Biochemist: The target is an acyl dehydratase from Burkholderiaceae: MGKIVSVGETFSATHSFTPESIRHFATLASDHNPLHHDADYAADSRFGGLIASGTQQMSYLASLLATHYAKTAQPLGLEFDMKLKKAVHAGDDIRVAWTVTSATWKDKLGGDIVTLDGLATNQRGEPVIAATAKILVCPRAA

The starting binder is a nanobody, numbered sequentially like the target: DVQLVESGGGLVQPGGSLRLSCAASESIISVYIIAWYRQGPGEQRELVAVIYGDGDTLYADSVKGRFTISRDNAKNMVYLLMSNLRPEDTAVYYCNRPAFDPWGQGTQVTVSS

Co-folded model of the target and the binder:
Amino acid sequence: MGKIVSVGETFSATHSFTPESIRHFATLASDHNPLHHDADYAADSRFGGLIASGTQQMSYLASLLATHYAKTAQPLGLEFDMKLKKAVHAGDDIRVAWTVTSATWKDKLGGDIVTLDGLATNQRGEPVIAATAKILVCPRAA
Amino acid sequence: DVQLVESGGGLVQPGGSLRLSCAASESIISVYIIAWYRQGPGEQRELVAVIYGDGDTLYADSVKGRFTISRDNAKNMVYLLMSNLRPEDTAVYYCNRPAFDPWGQGTQVTVSS
């Protein structure tokens, strides 16, 4: 089996950030910052309202890689470099996207080492995350 | 990594048009997410337009309907066509991959009557 990932491949998903999803994620992630839980506290802050944990939008961007490649292969995350650019507010819709920048078959690993450029943007076209990733994508066992 | 060089800036009257170019050192520009940014006098750098590896595009609200980002794989170029220019569009324009810190010198666009 040789190279299975195509360079230039692009994929995306959109996530709505509701007050409920923000509180739920923060609770599961053990993030007790009241900016993610208490609407009155958040309204009095410099953000003016409830904001998501930074790890929530990071997780949606990262999970897109797993969801995309798990359809036909066995993906494994190796490295992520994520720069958070803007807070995500309750009510925002965030598009997460990746483009494959390289893919190299590695016989010893039995898969492709894949690098990608990533971007998350809000409904106003503003960047919220700029990212790169390195992952391993292996064929499924027959 | 790929080096990106901006060109095509200049002085233009309000309502005019200008096309900026982003040249890559290698033929792989077609696979990167490439974005144009701008920085006006005393302002922070802001994203203007994005082109993804599949050719899909995204624009800041301030330029929707006036600016068009495109890619010519044969020439290894990304372009920003700016139409109906306004004085507020005056800035140094940069192209880059969104996650990368090194910036080129940019290209100055001045919209003035």

All structures and outcomes here are computed, not measured.

Should I prioritize D54N when choosing which binders to make?

Structural biologist: Yes, predicted binding rises. In CDR2, Asn54 keeps the aspartate's packing and backbone hydrogen bond with target Thr10, while binder Asp56 loses its salt bridge to target Arg95. A neutral amide may suit this spot, but the contacts don't explain the gain. This variant becomes the template.

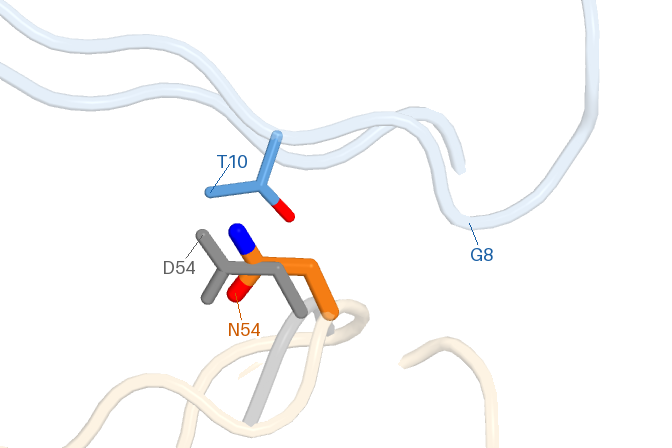
D54N beside target Gly8 and Thr10, with the old side chain gray, the new one orange and target residues blue. In every panel, a dashed line is a polar contact in that particular model; the text goes by what most predictions agree on, which may be fewer bonds.

Biochemist: Is I33Y a neutral change for binding?

Structural biologist: No, it's predicted to be very detrimental. Ile33, in CDR1, lies against target strand residues Thr99, Asp117, Gly118 and Leu119. With tyrosine, no reliable complex emerges, perhaps because the ring fits poorly there.

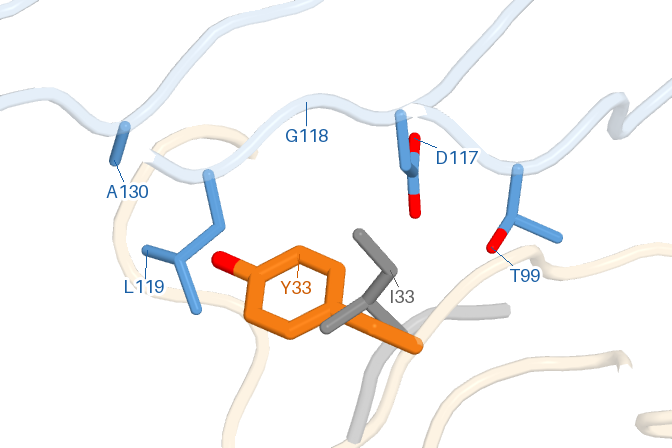
I33Y overlaid on the template's pose, near target Thr99, Asp117, Gly118 and Leu119.

Biochemist: Suppose L58E+Y59S were introduced. What would happen to binding?

Structural biologist: It's predicted to improve, so both substitutions join the template. In CDR2, Leu58 rested against target Thr121; Glu58 hydrogen-bonds to it and forms a salt bridge with target Arg95, which binder Tyr52 stops packing against. Position 59 only grazes target Gly125 either way. Binder Asp61 gains packing and a backbone hydrogen bond with target Arg124, and binder Asp101 pairs with target Lys83. The glutamate's charge complementarity is a plausible cause, but neither substitution is isolated.

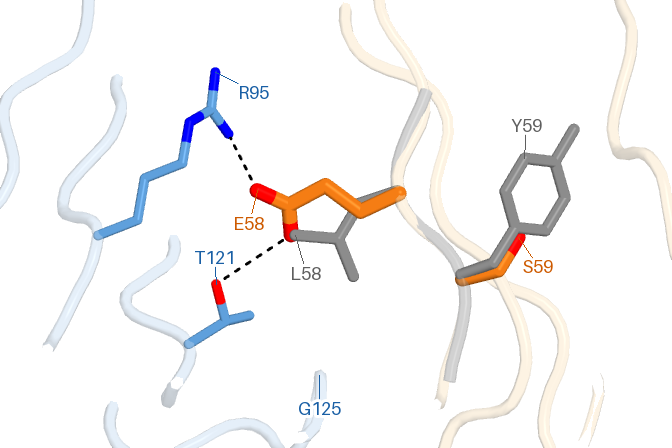
L58E+Y59S with target Arg95, Thr121 and Gly125.

Biochemist: Can I order Y52F+N54D without worrying about losing binding?

Structural biologist: No, predicted binding drops sharply. In CDR2, Tyr52 hydrogen-bonds to target Arg95 and packs against Thr10, Ala97 and Leu119. Phe52 touches Arg95 without that bond and leaves Thr10. Asp54 keeps the asparagine's contacts but reverses an earlier favorable substitution, so both may contribute.

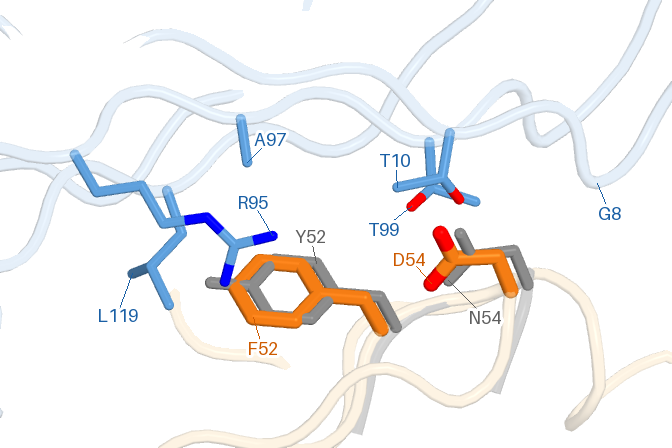
Y52F+N54D near target Thr10, Arg95, Ala97 and Leu119.

Biochemist: Does R97N make this a weaker binder?

Structural biologist: Yes, much weaker by prediction. Arg97, in CDR3, forms a salt bridge with target Asp117, and the asparagine variant has no dependable docking. A short, neutral side chain presumably cannot replace that charge pair.

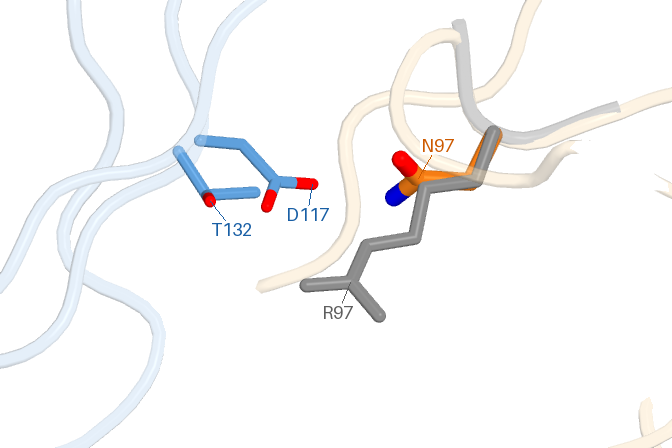
R97N overlaid on the template's pose, near target Asp117 and Thr132.

Biochemist: Should I prioritize A99G?

Structural biologist: No, deprioritize it; predicted binding falls. Glycine keeps this CDR3 position's backbone hydrogen bond to target Lys83 but loses alanine's packing on target Ala130 and Ala131. Binder Asp101 also loses its salt bridge to Lys83. The methyl group probably fills useful space and may steady the loop.

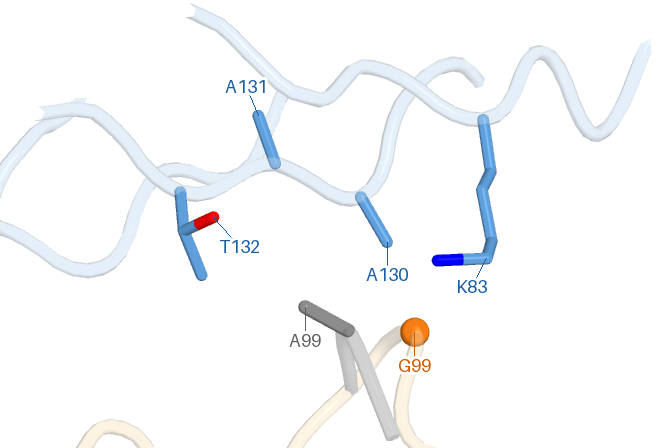
A99G with target Lys83, Ala130, Ala131 and Thr132.

Biochemist: Is Y32R neutral as far as binding goes?

Structural biologist: No, the prediction is far worse. Like the tyrosine, Arg32 in CDR1 packs against target Thr101, and it adds a salt bridge to target Asp117. The contacts don't account for the loss. Perhaps an aromatic ring sits better here, or the new charge competes with binder Arg97.

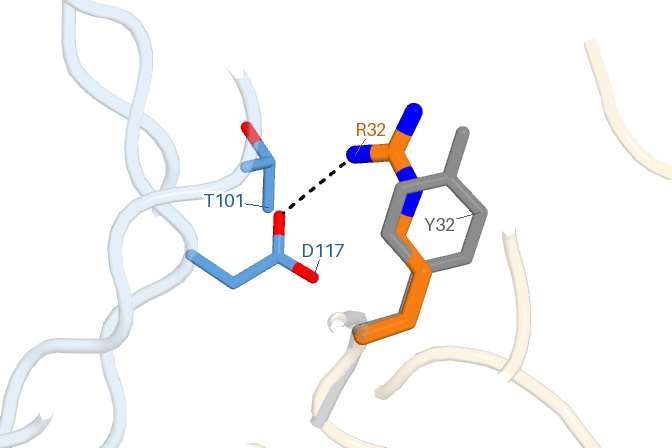
Y32R beside target Thr101 and Asp117.

Biochemist: What would happen to binding with V31R?

Structural biologist: It would likely improve, by the predictions. Val31, in CDR1, touches target Val7 and Thr101. Arginine keeps the Val7 contact and hydrogen-bonds to Thr101's backbone, suggesting that a long donor suits this site. Binder Ile33 gains packing on target Thr99, while binder Asp101 loses its pairing with target Lys83. Arg31 enters the template.

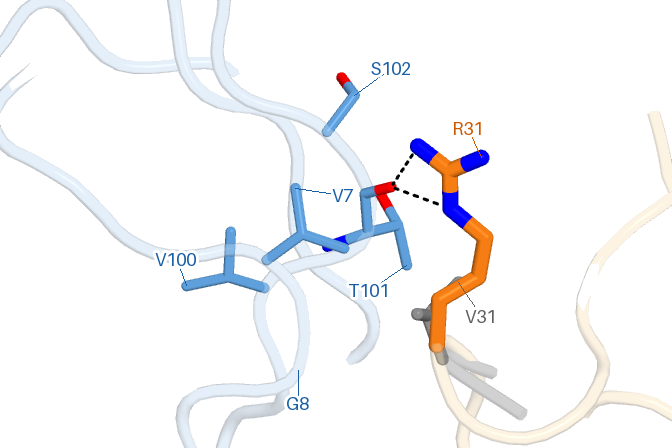
V31R among target Val7, Gly8, Val100, Thr101 and Ser102.

Biochemist: Can I order Y32F without risking binding?

Structural biologist: Yes, predicted binding holds about steady. Phenylalanine lies against target Thr101 as tyrosine does. Given the arginine result, the ring seems to matter and the hydroxyl seems dispensable. The template keeps Tyr32.

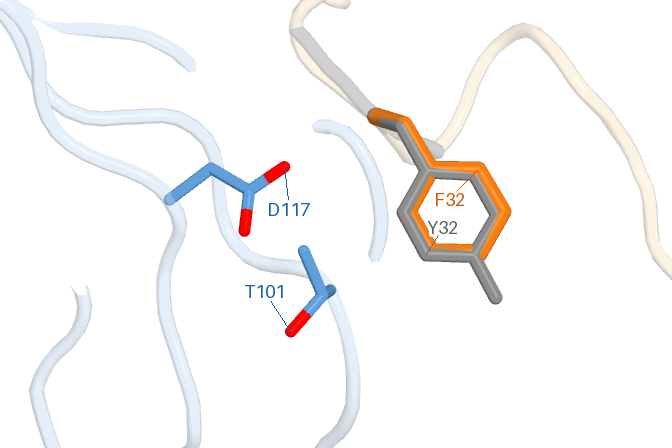
Y32F beside target Thr101 and Asp117.

Biochemist: Does Y52F alone weaken the binder?

Structural biologist: Yes, it's predicted to be weaker. The ring still meets target Thr10, Ala97 and Leu119, but the hydrogen bond to Arg95 goes, so this hydroxyl appears useful. Binder Arg31 also loses its bond to target Thr101, though binder Asp101 regains target Lys83. The drop is smaller than with Y52F+N54D, hinting that Asp54 added harm, although the templates differ.

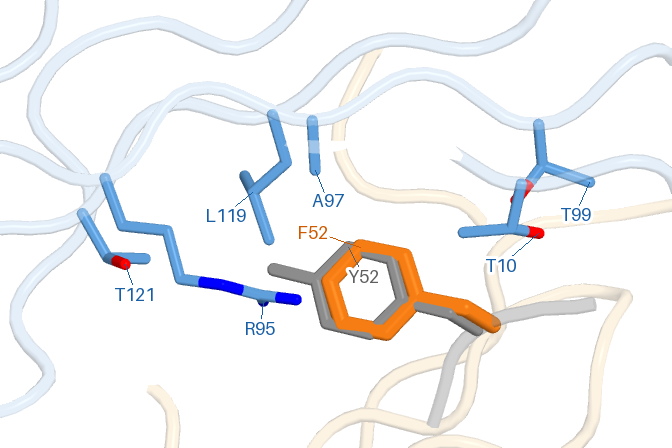
Y52F with target Thr10, Arg95, Ala97 and Leu119.

Biochemist: Should R31V+E58N be a priority?

Structural biologist: No, predicted binding falls steeply. Val31 touches target Val7 and Thr101 without the backbone hydrogen bond, and binder Ile33 loses target Thr99. Asn58 gives up the glutamate's bonds to target Arg95 and Thr121, merely brushing Gly125. Binder Asp101 pairs with target Lys83 again, without rescuing the variant. Both substitutions remove polar interactions, and their shares can't be separated.

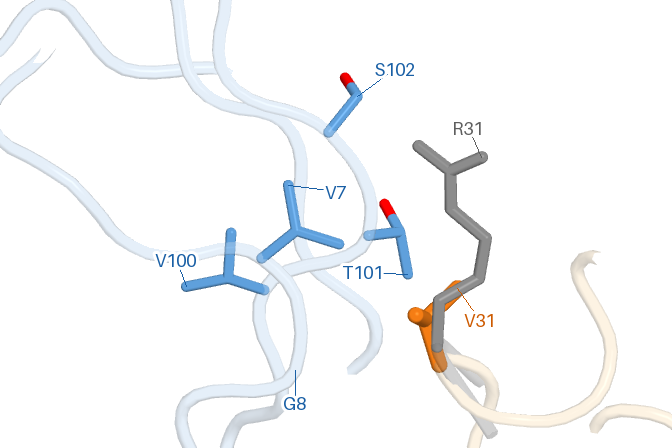
R31V near target Val7, Gly8 and Thr101.

Biochemist: Is I33P a neutral substitution?

Structural biologist: No, it's computed to be severely detrimental, with no trustworthy binding arrangement. Besides its packing, the template's Ile33 makes a backbone hydrogen bond to target Asp117. Proline has no backbone NH and constrains the chain. As with tyrosine, losing isoleucine's shape may also matter.

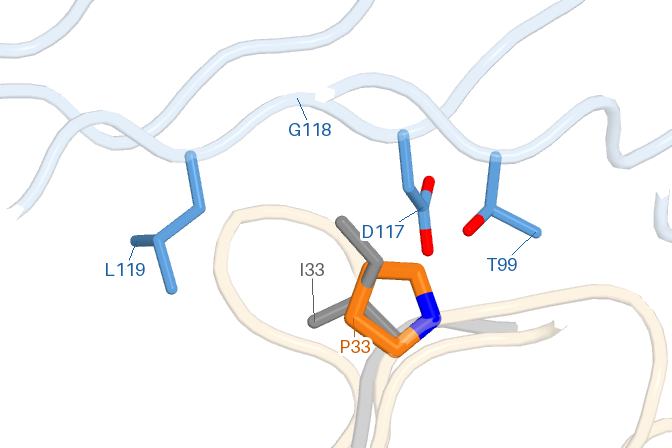
I33P overlaid on the template's pose, near target Thr99, Asp117, Gly118 and Leu119.

Biochemist: Suppose G53A+F100R were introduced. How would binding respond?

Structural biologist: It's expected to weaken. In CDR2, Gly53 makes backbone hydrogen bonds to target Thr10 and Thr99; alanine trades them for packing on target Gly8 and Thr99. In CDR3, Phe100 rests on target Thr132, whereas arginine finds no stable partner. Binder Ile33 loses its Thr99 packing and its bond to target Asp117, and binder Tyr52 leaves target Leu119, though binder Asp101 regains target Lys83. Either substitution could be responsible.

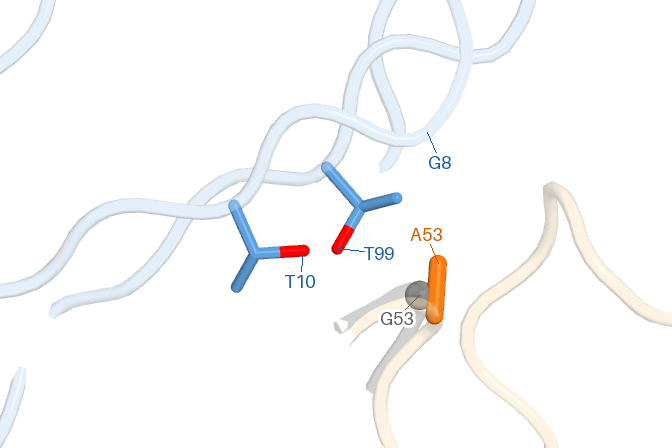
G53A beside target Gly8, Thr10 and Thr99.

Biochemist: Can I order V50I+G53T without worrying about binding?

Structural biologist: No, predicted binding drops heavily, and the binder can't be placed reliably. In the template, CDR2's Val50 touches target Leu119, and Gly53 brings its backbone up to target Thr10 and Thr99. Both substitutions add bulk, so crowding is plausible, but neither is isolated.

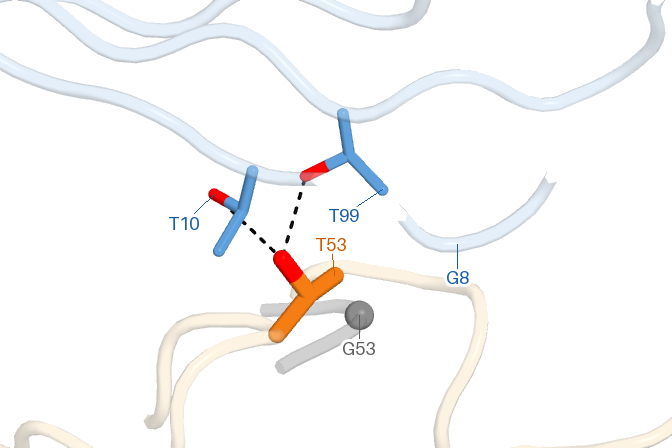
G53T beside target Gly8, Thr10 and Thr99.

Biochemist: Does I33W+F100V make it a weaker binder?

Structural biologist: Yes, far weaker in the predictions, again with no convincing complex. Tryptophan puts a large ring where Ile33 meets target Gly118 and Leu119, and valine removes the ring that lay on target Thr132. The tyrosine and proline results make position 33 suspect, though F100V may contribute.

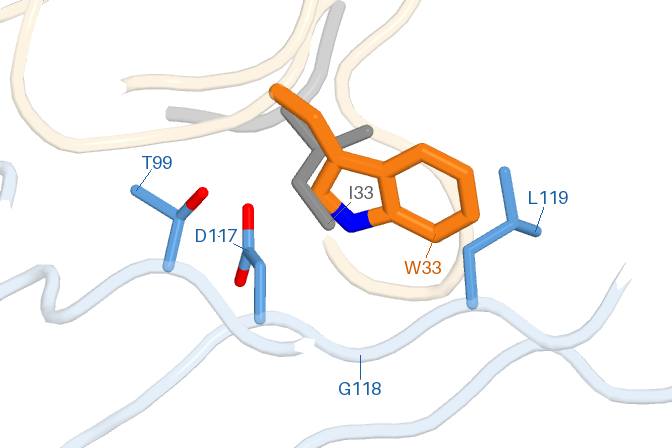
I33W overlaid on the template's pose, near target Thr99, Asp117, Gly118 and Leu119.

Biochemist: Which design comes out best overall?

Structural biologist: The template carrying V31R+D54N+L58E+Y59S, which has a confidently modelled interface and is predicted to bind far better than the start: DVQLVESGGGLVQPGGSLRLSCAASESIISRYIIAWYRQGPGEQRELVAVIYGNGDTESADSVKGRFTISRDNAKNMVYLLMSNLRPEDTAVYYCNRPAFDPWGQGTQVTVSS

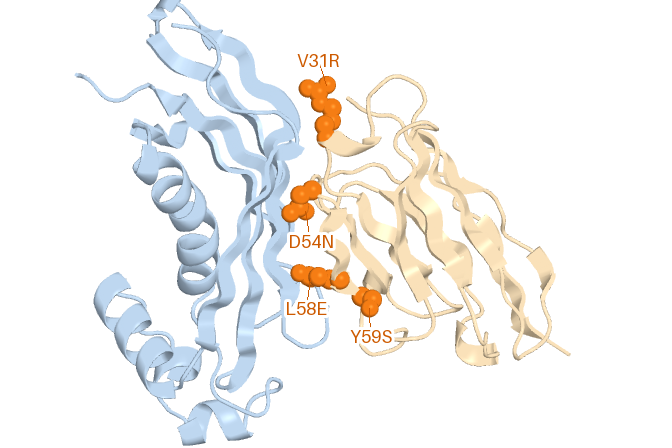
The final complex, with the target pale blue, the binder pale orange and side chains that differ from the start as orange spheres.

Biochemist: What does this target want from a binder?

Structural biologist: The predictions favor a close fit against its strands, supported by well-placed polar groups. Keep Ile33 against target Thr99 and Asp117 through Leu119, with binder Val50, Tyr52 and Pro98 also meeting Leu119. Keep an aromatic ring at binder position 32, and alanine's methyl at 99 against target Ala130 and Ala131. Binder Gly53 and Phe100 seem worth retaining, though they change only in combinations.

For polar contacts, the predictions favor Arg97 opposite target Asp117, Arg31 reaching target Thr101's backbone, and Asn54 beside target Thr10. Target Arg95 is met by the binder's Tyr52 hydroxyl, Asp56 and Glu58, the last introduced together with Ser59.

Avoid large rings or proline at binder position 33, arginine at 32, and probably extra bulk at 53. Nor should a salt bridge alone guide the choice: Arg32 adds one, and binder Asp101's pairing with target Lys83 returns in several variants that are predicted to bind worse.